# Nanobody substitutions against a DUF433 protein

The target is a bacterial DUF433 domain-containing protein.

Target sequence: MATKTLDQHIEVTPGIAGGKPRIAGHRITVQNIVIWHERIGKSVDEIVSEYDLTLADVYAALAYYYDHRSEIDHDIEESKAFIEALRESAPSKLKQKLHEAED

Starting nanobody, numbered sequentially along the chain: DVQLVESGGGLVQAGGSLRLSCAASGFTSDDSVSYWGRQAPGKGREWVSFIFDYNGPTAYASSVKGRFTISRDNAKNTLYLQMNNLKPEDTALYYCAKFNLRGLDLFLFSWGQGTQVTVSS

This is the structural model for those sequences.
Amino acid sequence: MATKTLDQHIEVTPGIAGGKPRIAGHRITVQNIVIWHERIGKSVDEIVSEYDLTLADVYAALAYYYDHRSEIDHDIEESKAFIEALRESAPSKLKQKLHEAED
Amino acid sequence: DVQLVESGGGLVQAGGSLRLSCAASGFTSDDSVSYWGRQAPGKGREWVSFIFDYNGPTAYASSVKGRFTISRDNAKNTLYLQMNNLKPEDTALYYCAKFNLRGLDLFLFSWGQGTQVTVSS
């Protein structure tokens, strides 16, 4: 069966992106799309242009998010907890790099 | 790209020990972090431990602190997780990863497929 449905834009594959839901054929996760669009405020058009995605890819990721909201929100919070632990543990030079990435 | 292969998982009784390995191939930089995470059946992913690759500090999730030790063998480009005093709640798929620290969400990391650890009571 070769016909791609809307659901086929999203893959879950062990060993790729930690098994997190992602855009098919890319390393970009649903979590990435949610953070960029919902938290940082990038438009869908900006995301499409910057990451060589289609509009269908980005809207499928957002639709997936709203169908799996608690799962994706949990992964986002876990990532934030991990980033905070990294910042607390990092050597001085690496702390500056982590701080710059937030800006 | 860096390729990562985990090994060392298995079935062990509570109180026992296992040593996980994560063999890496490819380029690394002083900006990278090596990481162990886990996912228990039906639960969300959680970080377990990480180490900054070049003589950097280590960190542990509170649930494993004092029982697990992360280390690296730079000559073999291999990451280890020594797990002692294992508990049934440590049962999970354990996976390693490498992250580049350029940005919060830069896609410059690799993941392994994971190795199963099962702790029986």

All structures and binding effects here are model predictions, and experiments might show something different.

## CDR2 and CDR3 at the target surface

The starting nanobody is the first template. Alanine in place of Phe52, with isoleucine in place of Gly103, is evaluated against it, and the predicted effect on binding is strongly unfavorable. In the template, the CDR2 ring of Phe52 lies against the target's Leu86, Ser89, Ala90, Pro91 and Leu94, while Gly103 in CDR3 has no stable partner. A methyl group could cover little of that mostly nonpolar patch. However, the variant cannot be placed reliably on the target, and either substitution may be responsible.

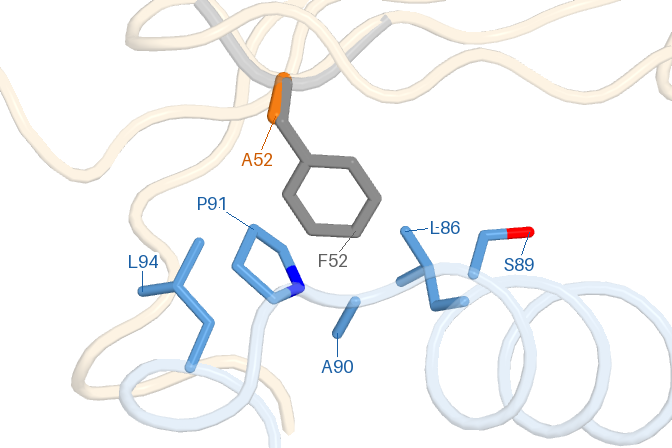
Alanine in place of Phe52, with the old side chain gray, the new one orange, and target residues including Leu86, Pro91 and Leu94 blue. Throughout, dashed lines are the polar contacts of just the one model drawn; the text goes by what most predictions agree on, which may be fewer bonds.

Provided asparagine in place of Gly103 and serine in place of Phe107 are present, the binder's hold is predicted to tighten. Phe107 only brushes the target's Arg27 and Asn32, whereas serine sits against target Thr29 and hydrogen-bonds to Asn32. Asn103 just reaches target Ala101. The binder's Leu106 gains contact with target Ser79 and Phe82, and its Leu108 with target Arg27. Meanwhile, binder Asp1 loses its salt bridge to that arginine, and binder Pro57 leaves target Ser89. A small hydroxyl side chain plausibly suits the polar site near Asn32, though the two substitutions are not tested apart. Both enter the template.

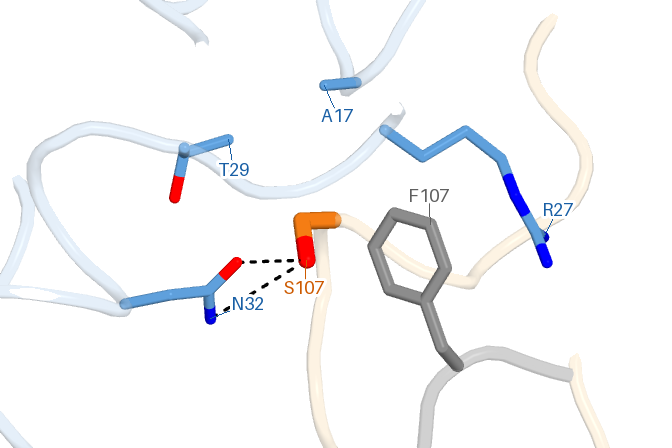
Serine in place of Phe107, beside the target's Arg27, Thr29 and Asn32.

## Around the target's Phe82

Introduce tryptophan in place of Phe109 and what you get is a predicted improvement in binding. Both CDR3 rings rest on the target's Phe82, and binder Leu106 now gives up its own contact with that residue. Tryptophan finds no new partner, so the benefit may come from its broader ring covering the same one more fully. This design becomes the template.

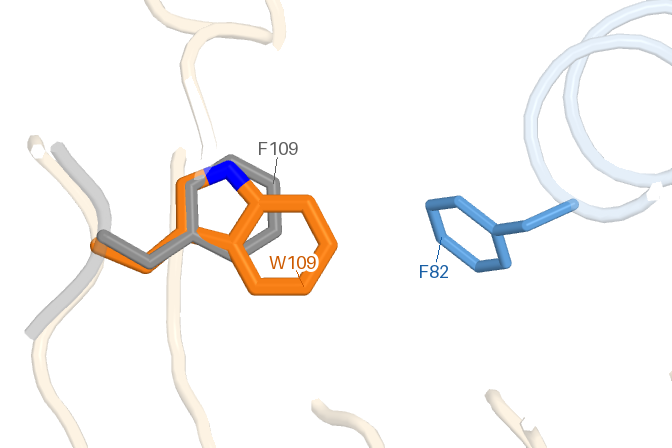
Tryptophan in place of Phe109, next to the target's Phe82.

If methionine in place of Phe50 and alanine in place of Leu108 are introduced, the computed verdict is severe impairment. In the template, Phe50 of CDR2 spans Phe82, Ala85, Leu86 and Ser89 along a target helix, and Leu108 leans on target Arg27. No dependable complex emerges for the variant. Losing a flat ring at one site and most of a side chain at the other probably removes useful packing, in unknown shares.

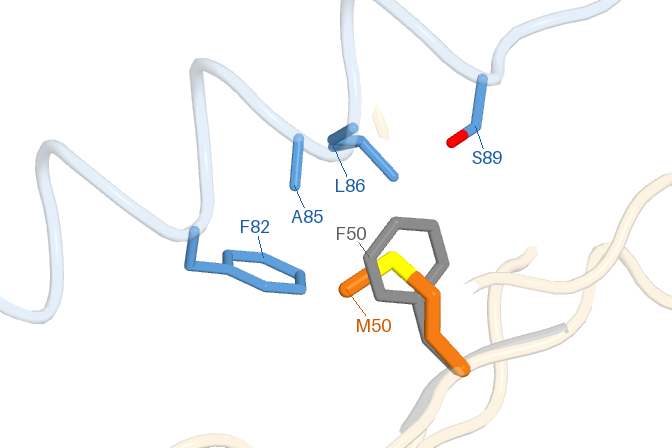
Methionine in place of Phe50, with the target's Phe82, Ala85, Leu86 and Ser89.

## CDR3 and the target's helices and loops

Computed for isoleucine in place of Leu101 together with aspartate in place of Leu106: much tighter binding. Like the leucine before it, Ile101 touches the target's Leu94 and Leu98, but it exchanges target Leu86 for Lys97. Leu106 only skims target Ala17, Lys20, Gln31 and Ser79, whereas aspartate forms a salt bridge with Lys20. The hydrogen bond from binder Ser107 to target Asn32 also reappears. Turning a loosely held nonpolar group into a charge partner is an attractive explanation, although isoleucine may contribute. Both substitutions pass into the template.

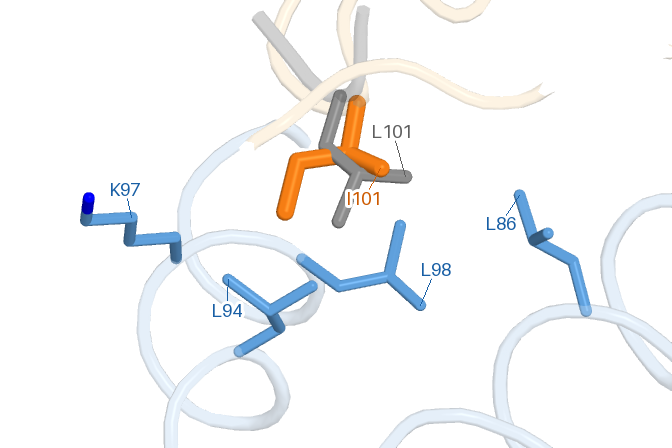
Isoleucine in place of Leu101, among the target's Leu86, Leu94, Lys97 and Leu98.

With leucine in place of Ile101 and phenylalanine in place of Asp106, interaction with the target is expected to be disfavored. Leu101 contacts target Leu86 and Leu94 but lets go of Lys97 and Leu98. Phe106 settles against target Ser79 and Phe82, and the bridge to Lys20 disappears. Neither this packing nor a new salt bridge from binder Asp30 to target Lys97 appears to compensate. The same two positions change together again, so their effects remain entangled. The template keeps Ile101 and Asp106.

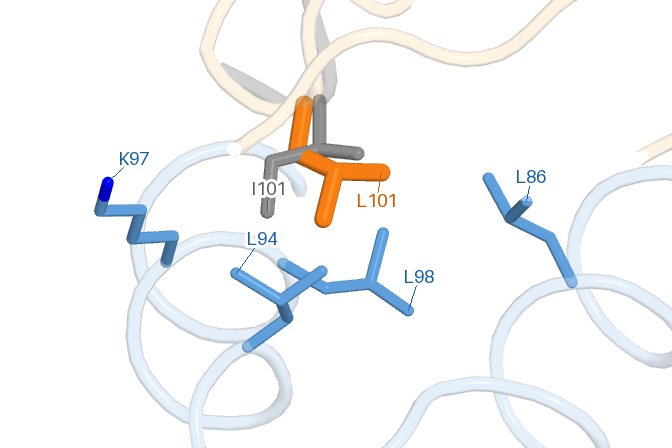
Leucine in place of Ile101, with the target's Leu86, Leu94, Lys97 and Leu98.

Isoleucine in place of Tyr35 is evaluated alongside threonine in place of Leu104, and the prediction is strongly unfavorable. The template's Tyr35, in CDR1, meets target Phe82, while its Leu104 nestles among target Ile83, Leu98 and Ala101. Both replacements are shorter and branch near the backbone, and threonine adds polarity. They may fill these nonpolar sites poorly, but the variant's placement is too uncertain to show it.

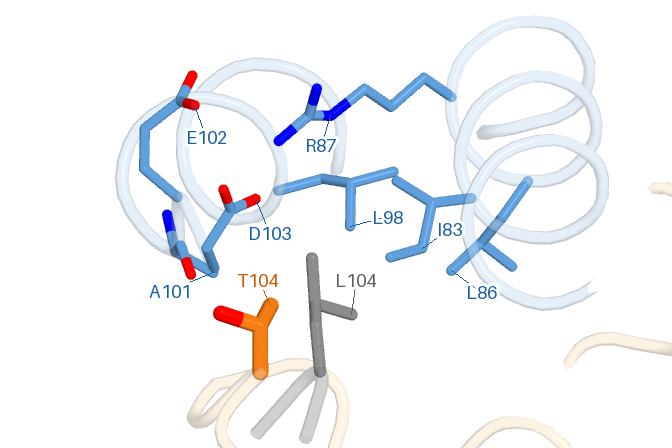
Threonine in place of Leu104, near target residues including Ile83, Leu98 and Ala101.

Provided methionine in place of Arg102 is the only substitution, the binder's predicted grip stays about the same. Arginine merely grazes target Ala101, and methionine lies along target Lys97. An added contact need not bring an advantage, and the template retains arginine.

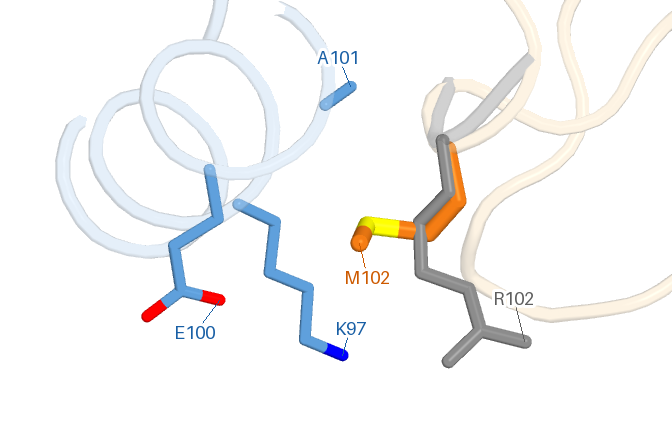
Methionine in place of Arg102, beside the target's Lys97, Glu100 and Ala101.

## Around the target's Asn32

Introduce proline in place of Asp105 and the result is a decline in modelled binding. Aspartate hydrogen-bonds to the target's Asn32, while proline makes no lasting contact. Binder Leu104 picks up target Glu102, apparently without making up the difference. The missing hydrogen bond is a likely cause, and proline's restricted backbone could also strain the loop.

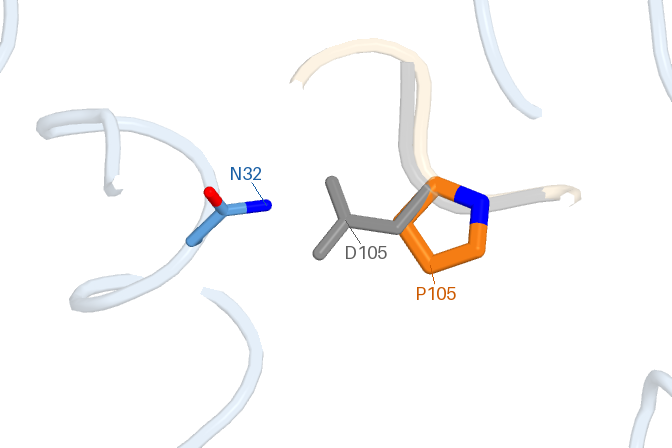
Proline in place of Asp105, with the target's Asn32.

If tyrosine in place of Asp31 and tryptophan in place of Ser107 are introduced, the predicted verdict is a large impairment. Tyr31 lies against target Leu94 and Lys97 but cannot keep aspartate's salt bridge to that lysine. Trp107 spreads over target Arg27, Ile28, Asn32 and Tyr51 and makes a backbone hydrogen bond to Arg27. Binder Arg45 also gains a bond to the backbone of target Gly18. Yet the hydrogen bonds from binder positions 105 and 107 to target Asn32 both vanish. The extra packing seems a poor exchange for these polar pairings, though neither substitution can be blamed alone.

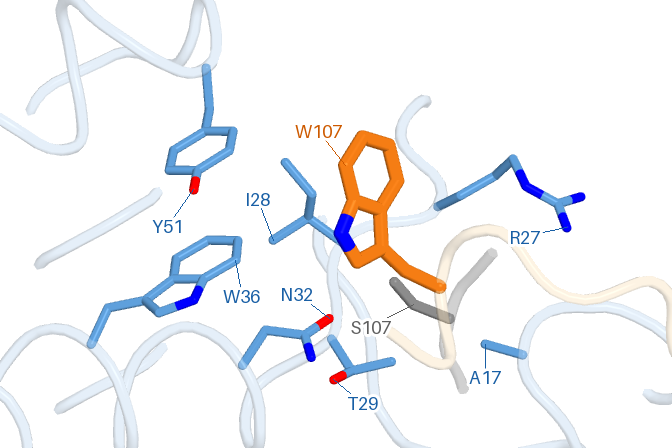
Tryptophan in place of Ser107, among target residues including Arg27, Ile28, Asn32 and Tyr51.

## The target's face from Phe82 to Ala101

Computed for tyrosine in place of Ile101 plus isoleucine in place of Arg102: weaker binding. Tyr101 keeps the same target partners, Leu94, Lys97 and Leu98, and Ile102 trades arginine's faint touch on target Ala101 for contact with Lys97. Nearby, binder Leu104 loses target Leu98 and Ala101. The bulky ring, the branched neighbor or both may be nudging that leucine out of position.

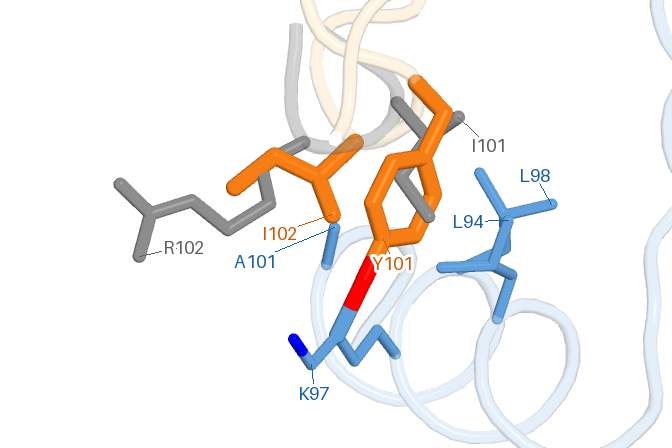
Tyrosine in place of Ile101 and isoleucine in place of Arg102, with the target's Leu94, Lys97, Leu98 and Ala101.

With tyrosine in place of Phe52 and valine in place of Ile101, the modelled interaction is essentially unaffected. Tyr52 preserves the phenylalanine's contacts, reaches target Leu98 and hydrogen-bonds to the backbone of target Leu86. Val101 keeps isoleucine's partners. Both substitutions conserve shape and chemistry, which may explain the tolerance, although opposing effects could also cancel. The template is unchanged.

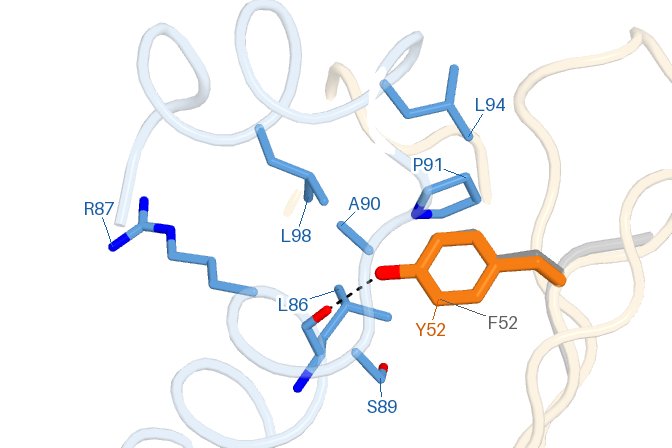
Tyrosine in place of Phe52, beside target residues including Leu86, Pro91, Leu94 and Leu98.

Serine in place of Phe52 is evaluated with tryptophan in place of Phe99, and the computed call is strongly unfavorable. Of the patch that Phe52 covers, serine retains only a glancing contact with target Leu94. Phe99 rests on target Phe82 and Leu86, but the larger tryptophan scarcely reaches Leu86. The binder shifts, its Val33 leaving target Leu86 and its Phe50 leaving target Ser89. As with alanine earlier, a small residue at position 52 accompanies a large loss, again with a second substitution clouding the cause.

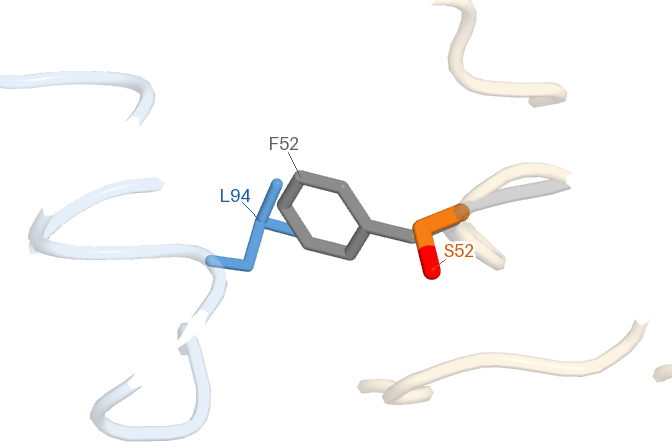
Serine in place of Phe52, with the target's Leu94.

Provided aspartate in place of Phe99 and tryptophan in place of Leu104 are present, the binder's hold is expected to loosen greatly. The variant has no trustworthy bound arrangement, so we can reason only from the template. Aspartate would bring a charge against the target's nonpolar Phe82 and Leu86, and tryptophan might overfill the space that leucine occupies among target Ile83, Leu98 and Ala101.

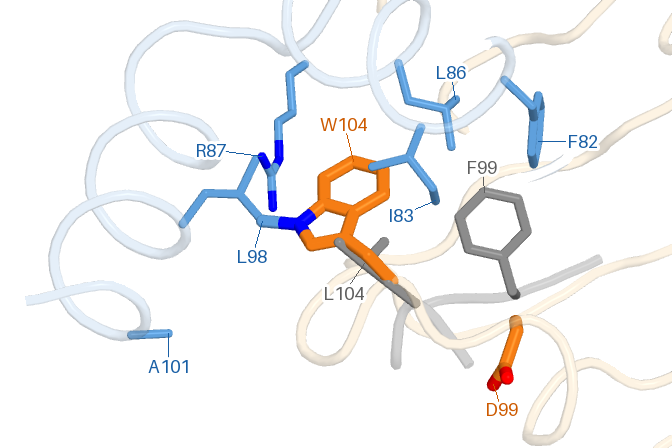
Tryptophan in place of Leu104 and aspartate in place of Phe99, near target residues including Phe82, Ile83, Leu86 and Leu98.

Introduce glutamate in place of Arg102 and you get no appreciable shift in predicted binding. Reversing the charge near target Lys97 might seem useful, but glutamate only brushes that lysine and, like arginine, target Ala101. No salt bridge forms. Together with the methionine result, this suggests a peripheral position, and Arg102 stays.

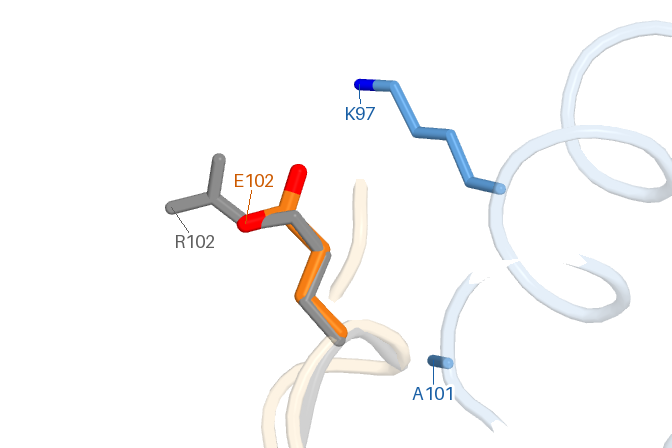
Glutamate in place of Arg102, beside the target's Lys97 and Ala101.

If asparagine in place of Arg102 and methionine in place of Trp109 are introduced, the modelled verdict is severe impairment. Neither new side chain holds a steady contact, so position 109 no longer covers target Phe82. Binder Ser107 loses its hydrogen bond to target Asn32 and rests against target Arg27. New contacts from binder Arg45 to the target's Gly18 backbone, and from binder Leu104 to target Leu86, do not rescue the design. Since position 102 tolerates other substitutions, losing the ring at 109 is the likelier cause, though asparagine is never tested alone.

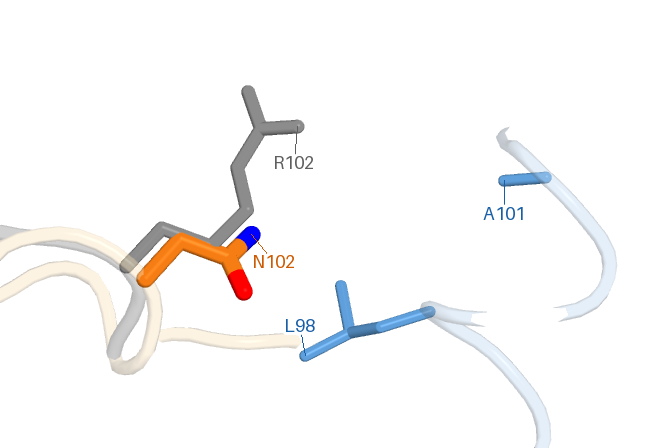
Asparagine in place of Arg102, with the target's Leu98 and Ala101.

## The interface as a whole

The best design is the template carrying Ile101, Asn103, Asp106, Ser107 and Trp109, all in CDR3. It is predicted to bind far better than the starting nanobody, and its interface is modelled with confidence.

Final sequence: DVQLVESGGGLVQAGGSLRLSCAASGFTSDDSVSYWGRQAPGKGREWVSFIFDYNGPTAYASSVKGRFTISRDNAKNTLYLQMNNLKPEDTALYYCAKFNIRNLDDSLWSWGQGTQVTVSS

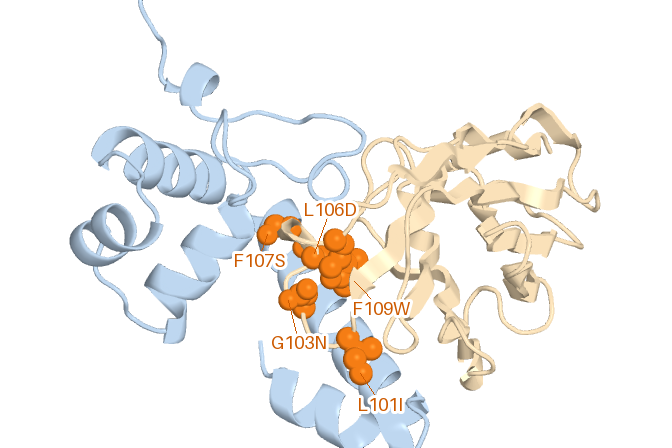
The final complex, with the target pale blue, the binder pale orange and the side chains that differ from the start as orange spheres.

The predictions favor aromatic cover over the target's surface from Phe82 to Leu94. The binder's Tyr35, Trp47, Phe50, Phe99 and Trp109 gather around target Phe82, with tryptophan preferred to phenylalanine at 109. At binder position 52, phenylalanine or tyrosine extends the cover toward target Pro91 and Leu94. Near target Leu98, moderately sized aliphatic side chains are favored: isoleucine or perhaps valine at binder position 101, and leucine at 104.

Around this core, the predictions favor matched polar partners. The binder's Asp105 and Ser107 hydrogen-bond to target Asn32, and its Asp106 and Asp31 pair with target Lys20 and Lys97, respectively. Framework Arg45 bridges to target Glu71 and Asp75. Binder position 102 accepts arginine, methionine or glutamate about equally.

Much of the evidence comes from paired substitutions, but the predictions argue against stripping rings from the core, putting charge or polarity into its nonpolar sites, placing proline at binder position 105, and adding bulk to CDR3 at the expense of hydrogen bonds and salt bridges.